# Substitutions in a minibinder against a MarR family regulator

The target is a putative MarR family transcriptional regulator from Actinomycetes, possibly one domain of it.

Target sequence: MLVDMANPSPDCALPGSCAPARGEERVPLVALLGRLEAAFVAEFDARLATSPFCALSLAHSRNVLRHLGAGPRRASQIVAMTDVSKQAISQQIAHLERNGYLRTEPDPDDHRARILVLTAKGERAQAHVKATFVEIEQDWGALLPAEDDLTQLRSRLTDLVAALQGAGPGRPAPPHTEPC

The 93-residue starting binder: GDEEEREKQLRVFRRIYFRFARSALYAAKDRGDEKQARATARAIRLAEENPEELRAFLAGLLSAFRSGRLSMPGVVEAMNARIKALADFLRRQ

Computed backbone of the complex, before any changes:
Amino acid sequence: MLVDMANPSPDCALPGSCAPARGEERVPLVALLGRLEAAFVAEFDARLATSPFCALSLAHSRNVLRHLGAGPRRASQIVAMTDVSKQAISQQIAHLERNGYLRTEPDPDDHRARILVLTAKGERAQAHVKATFVEIEQDWGALLPAEDDLTQLRSRLTDLVAALQGAGPGRPAPPHTEPC
Amino acid sequence: GDEEEREKQLRVFRRIYFRFARSALYAAKDRGDEKQARATARAIRLAEENPEELRAFLAGLLSAFRSGRLSMPGVVEAMNARIKALADFLRRQ
């Protein structure tokens, strides 16, 4: 879209100042990130709807299943890892258990608490989720005019995230390894 | 140029379509729906055997996508709807 010609200002004839037309501003980065996230979620869910894991949404994986990849966790730990309400997490856990993605066990240290464990189906579902992320990224890159594979974008975003998490004054930061 | 880019995108759409069709086949097998699995497998073979018919469908989706009339999630949904419609038709055979 050609933005410079859409709305020439009559005030540009005045001496000394002519503010740029609004059409010359780029979309803010946060809006671009929001649009990309929404598009990714919608496409991911559309892809899963016809897979063997059709009872799973990206939200179920993001909020619950991905946190079980390193081993069993309490439901309270899952709630602490997300900004989704305890009631919503409880409903998602029940849904995932009903569909065979995880099972619950009493906590041996507090039998009123539950320990969440991935099932074999849950492990396969998480592998499918990771493969679907890769497939969407590959397909998006292949649809771009220059046949980009999104590698450069991903690298720059990763660098930016790392820079914004920087070390405290006077101390080297340990490498952060975020769990998937 | 533009025609080369369009042909590249059409190849991407074809790859995605067959991936979705195979995913639908696995889903039917996973739930034990043998009639749907056989119909979906037959739909896949028909698409492979009739590449110009599939190409016409995908070209229509690509045109809508390139013009902004259809989002990528909409493309995904349309592909899956066609796969299901073909399988449902063949299931009735």

The target's site combines two helical stretches, A42 to T50 and E135 to L143, with the loops that follow them. The binder meets it with helices 1 and 4.

Each step alters the parent sequence, meaning the best design so far. Every structure and outcome here is a computed prediction, not a laboratory measurement.

## V to K at position 12, D to V at position 30

Binder V12 rests against target A142 and L143, and binder D30 against target P52. What's the binding verdict on lysine and valine here?

Unfavorable: predicted binding is much weaker, with no reliable placement of the binder. Lysine may suit that nonpolar patch poorly, though either substitution could be responsible.

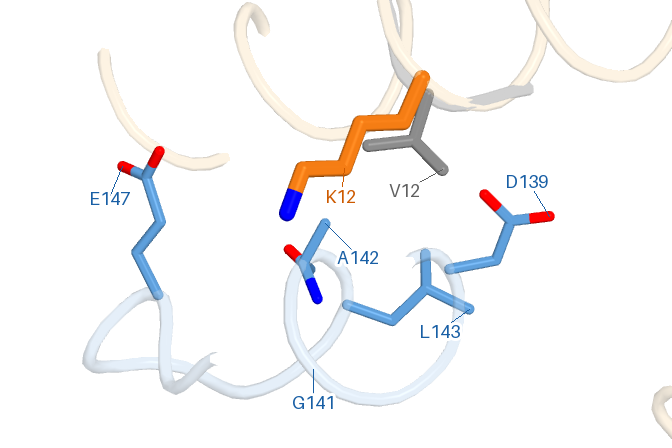
V to K at position 12, overlaid on the parent's pose, with the old side chain gray, the new one orange and target residues, including A142 and L143, blue. Only one of the repeated predictions is pictured each time, with dashes for its possible hydrogen bonds; the text follows the consensus of the predictions, so the two can differ.

## R to S at position 15, V to N at position 76

Binder R15 forms a salt bridge with target D139, while binder V76 touches target E43, A46 and R47. Is there any binding benefit from serine and asparagine?

None: the pair is a large predicted liability, and the binder's position becomes uncertain. Losing a charge pair, a nonpolar contact or both could explain it.

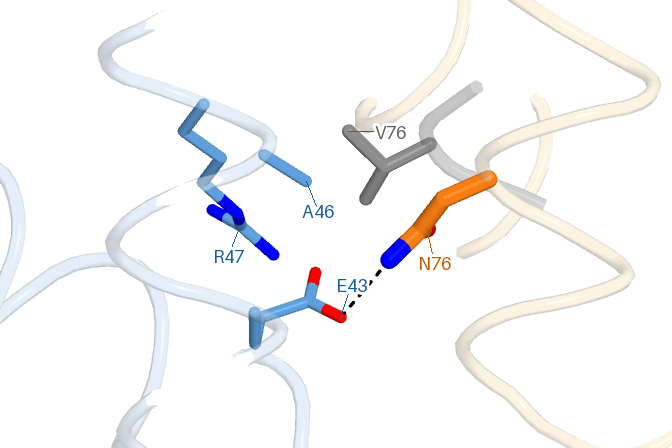
V to N at position 76, with target E43, A46 and R47.

## R to E at position 19

Binder R19 pairs with target E135 and D139 but lies near the target's positive R47. What verdict would you give reversing its charge?

Unfavorable; modelled binding goes down, and no dependable pose emerges. Repulsion from two acidic neighbors probably outweighs any relief near target R47.

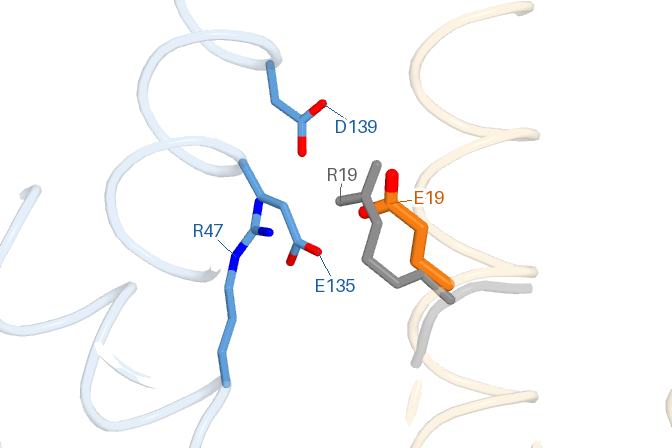
R to E at position 19, with target R47, E135 and D139.

## Q to M at position 9, I to H at position 16

Binder Q9 touches target L143 and hydrogen-bonds to its backbone, while binder I16 leans on target D139. Would you expect methionine and histidine to loosen the hold?

Yes, the predicted hold loosens greatly, leaving the fit unresolved. Methionine's side chain cannot donate that hydrogen bond, and histidine may pack less well than isoleucine.

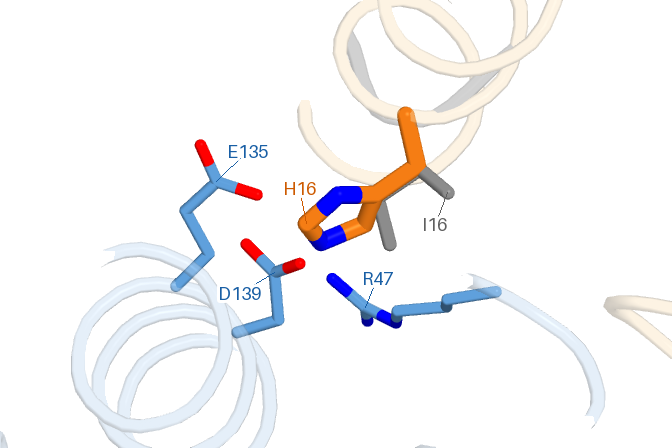
I to H at position 16, overlaid on the parent's pose near target R47, E135 and D139.

## I to E at position 16, D to S at position 30

Binder I16 and D30 contact target D139 and P52, respectively. What would you expect glutamate and serine to do to binding strength, if anything?

They are predicted to weaken it sharply. No trustworthy arrangement remains, but placing an acid beside target D139 is a plausible cause.

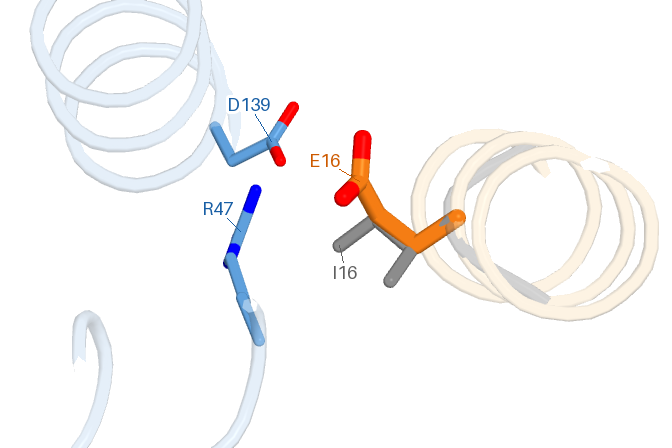
I to E at position 16, overlaid on the parent's pose near target R47 and D139.

## D to E at position 30, P to A at position 73

Binder D30 meets target P52, and binder P73, in helix 4, sits against target A42 and E43. What do glutamate and alanine do to affinity?

They raise predicted affinity greatly, and both enter the parent sequence. Each keeps its predecessor's contacts, while binder R19 loses its salt bridge to target E135. The contacts don't explain the gain; alanine may favor the helix more than proline, but it is not tested alone.

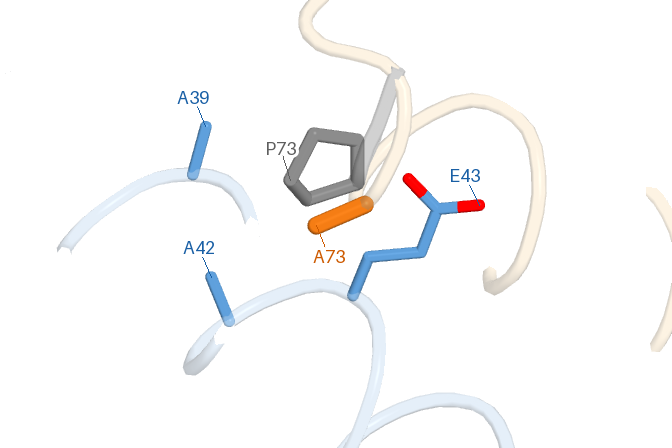
P to A at position 73, with target A39, A42 and E43.

## Q to W at position 9, M to N at position 72

Binder Q9 bonds to the backbone of target L143, and binder M72 spans target E43 and L143. What's the verdict on tryptophan and asparagine?

Unfavorable: computed binding is far weaker, without a settled pose. Tryptophan may be too bulky, or asparagine too short and polar to bridge the two target helices.

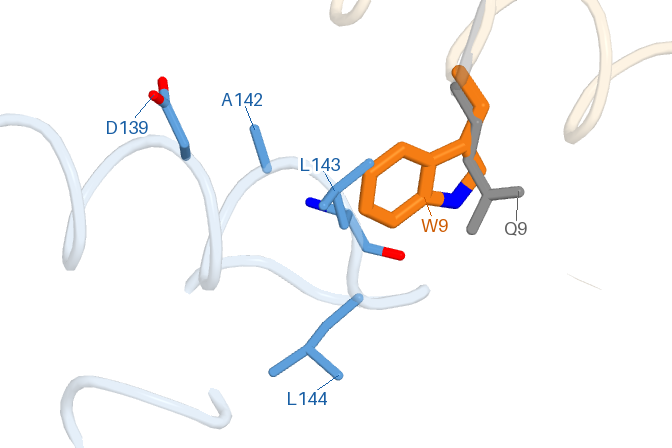
Q to W at position 9, overlaid on the parent's pose near target A142, L143 and L144.

## E to L at position 5, E to D at position 30

Binder E5 only grazes target L143, L144 and P145, while binder E30 touches target P52. Is there any benefit from leucine and a return to aspartate?

Yes, a predicted benefit, and both carry forward. Binder L5 settles against target P145, binder K8 gains packing against target A142, and binder D30 has no steady contact. Leucine plausibly suits the nonpolar proline ring, though its effect is not isolated.

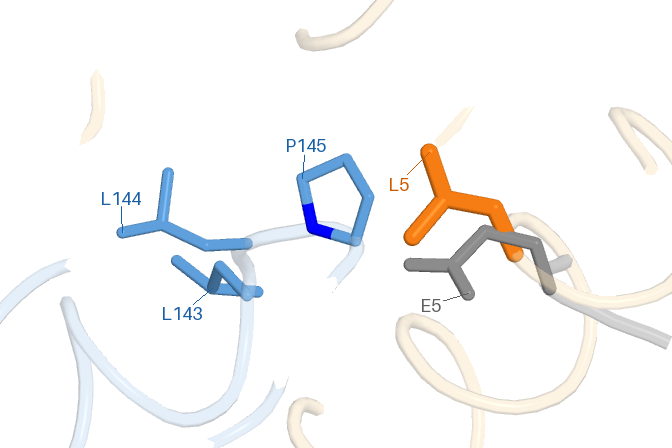
E to L at position 5, with target L143, L144 and P145.

## F to M at position 13, S to L at position 67

Binder F13 presses on target L143; binder S67, in helix 3, has no consistent target contact. How would you judge methionine and leucine here?

Unfavorably; predicted binding goes down. The binder shifts, its M13 hardly reaches target L143, its L67 makes no lasting contact, and its K8 stops packing against target A142. The aromatic ring may provide support that flexible methionine lacks.

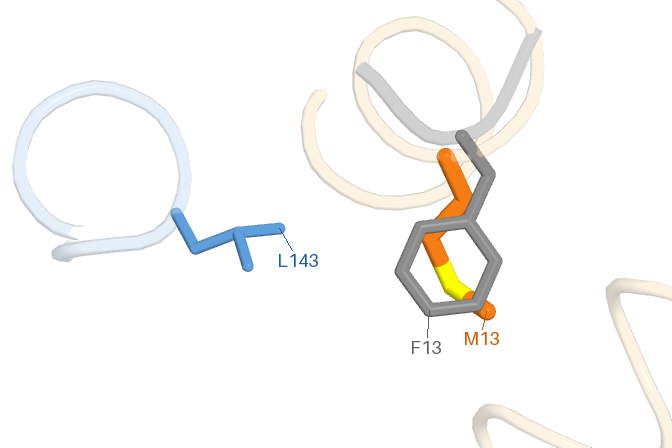
F to M at position 13, with target L143.

## F to M at position 13, A to I at position 73

Binder F13 contacts target L143, and binder A73 contacts target A42. Would methionine and isoleucine loosen the hold?

Yes, the modelled hold loosens. Binder I73 reaches target A42, E43 and A46, but the pose moves and binder M13 only skims target L143. Binder L5 and K8 lose contact with target P145 and A142, respectively. Methionine is again a suspect, although isoleucine's bulk could contribute.

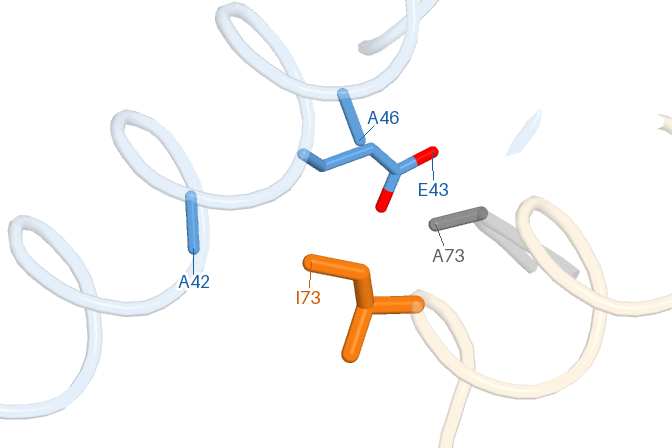
A to I at position 73, with target A42, E43 and A46.

## M to E at position 72

Binder M72 lies against target E43 and L143. What, if anything, should glutamate do to binding?

It is predicted to weaken it severely, and the binder finds no convincing position. A negative charge probably fares badly between an acid and a leucine.

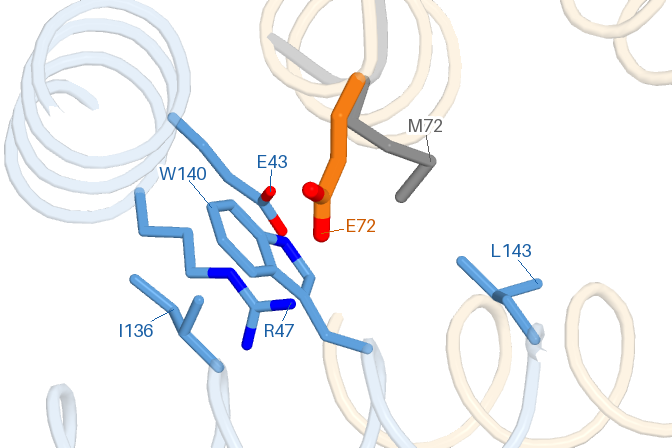
M to E at position 72, overlaid on the parent's pose near target E43, W140 and L143.

## V to K at position 12, V to I at position 76

Binder V12 touches target A142 and L143; binder V76 touches target E43, A46 and R47. What do lysine and isoleucine do to affinity?

They lower computed affinity greatly. Binder I76 keeps the same partners, while binder K12 touches target A142 and forms a salt bridge with target D139. However, the binder shifts, its R15 loses that same partner, and its F13 leaves target L143. The new charge pair may come at the expense of existing contacts.

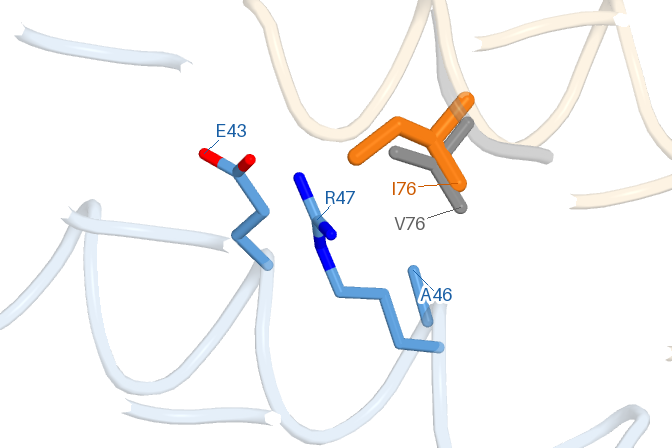
V to I at position 76, with target E43, A46 and R47.

## K to R at position 8, Q to R at position 9

Binder K8 hydrogen-bonds to the target backbone at A142 and L144, as binder Q9 does at L143. What's the binding verdict on two arginines?

Unfavorable: much weaker predicted binding. Yet those bonds persist, and binder R8 adds a backbone bond to target P145 and a salt bridge with target E147. The contacts don't account for this result.

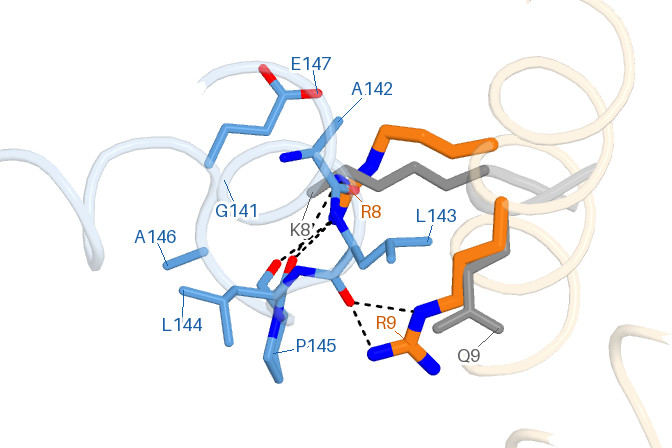
K to R at position 8 and Q to R at position 9, with target G141 through E147.

## F to Q at position 20

Binder F20 lies against target R47. Does glutamine bring any binding benefit?

Yes, a predicted benefit, so it joins the parent sequence. Binder Q20 still touches target R47 and adds hydrogen bonds to its backbone and to target T50. Binder S23 gains a bond to that threonine as binder N80 loses one, and nearby packing rearranges. The amide likely satisfies polar groups that a phenyl ring cannot.

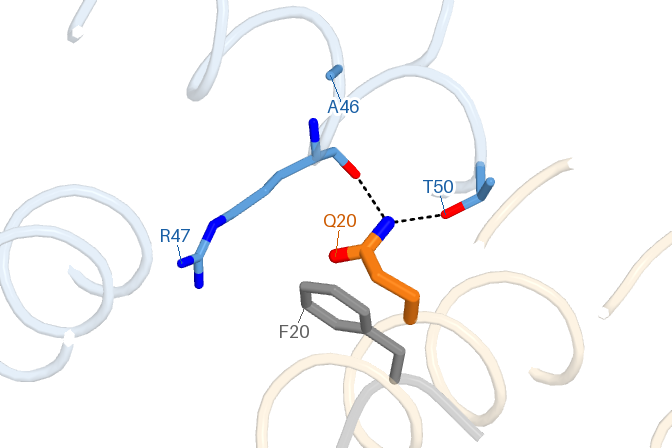
F to Q at position 20, with target A46, R47 and T50.

## S to T at position 23, F to L at position 65

Binder S23 hydrogen-bonds to target T50 and the backbone of target S51; binder F65, in helix 3, just brushes target L143. What verdict would you give threonine and leucine?

Neutral; predicted binding is about flat, and the parent sequence stays. Binder T23 trades the hydrogen bonds for packing against target S51, and binder L65 has no stable target contact. Those bonds therefore seem dispensable.

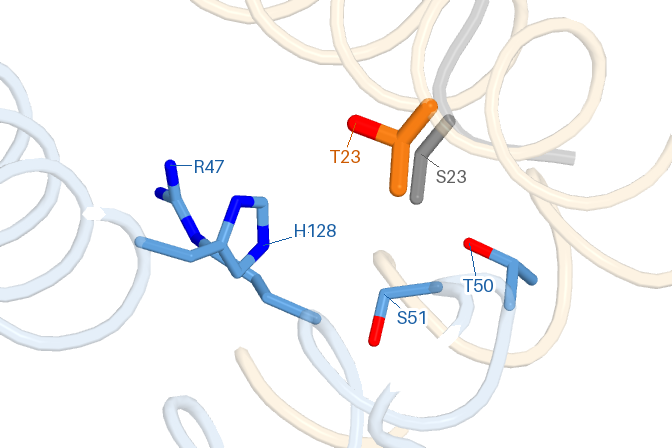
S to T at position 23, with target R47, T50 and S51.

## I to K at position 16, Y to F at position 26

Binder I16 sits against target R47 and D139, while binder Y26 scarcely meets target P52. Would you expect lysine and phenylalanine to loosen the hold?

Yes, the predicted hold is far looser, with no clear pose. Lysine may be repelled by target R47, or this spot may need a nonpolar side chain, though the other substitution could also matter.

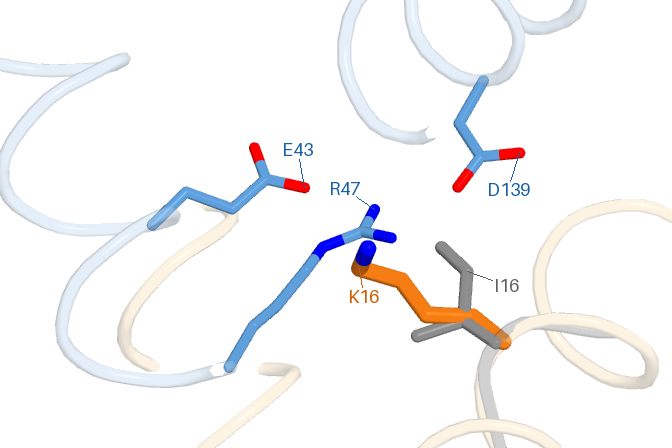
I to K at position 16, overlaid on the parent's pose near target E43, R47 and D139.

## Q to R at position 9, A to L at position 73

Binder Q9 bonds to the backbone of target L143, and binder A73 rests on target A42. What do arginine and leucine do to affinity?

They lower modelled affinity steeply, leaving the binder's placement in doubt. Either larger side chain could crowd the interface.

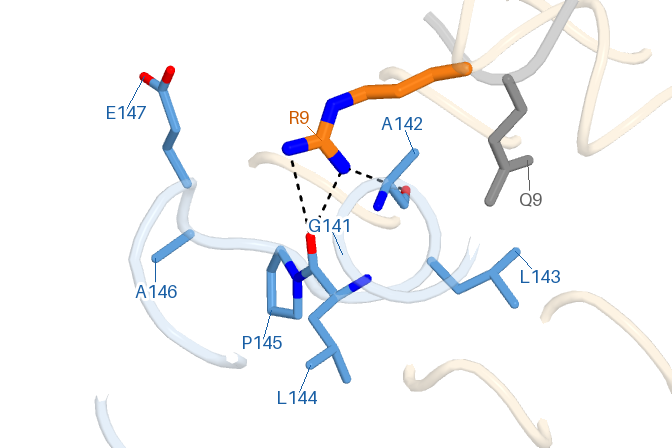
Q to R at position 9, with target A142, L143 and L144.

## The resulting design and the target's preferences

The best design carries E to L at position 5, F to Q at position 20 and P to A at position 73. Its interface is confidently modelled, and its predicted binding is far better than at the start.

Final sequence: GDEELREKQLRVFRRIYFRQARSALYAAKDRGDEKQARATARAIRLAEENPEELRAFLAGLLSAFRSGRLSMAGVVEAMNARIKALADFLRRQ

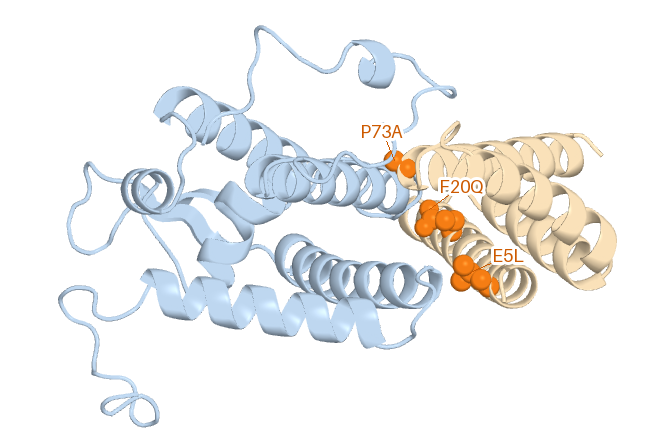
The final complex, with the target pale blue, the binder pale orange and side chains that differ from the start as orange spheres.

Around target A142 to P145, the predictions favor nonpolar binder residues L5, V12, F13 and M72, with binder K8 and Q9 bonding to the backbone. They favor positive binder R15 and R19 facing target D139 and E135, with nonpolar binder I16 alongside. Near target R47 and T50, they prefer a hydrogen-bonding glutamine at binder position 20, and on helix 4, compact A73 and V76.

They disfavor acids at binder positions 19 and 72. Less certainly, because these substitutions come in pairs, they disfavor lysine at 12, methionine at 13, polar or charged residues at 16, bulk at 73 and replacing Q9. Extra contacts alone do not ensure better predicted binding.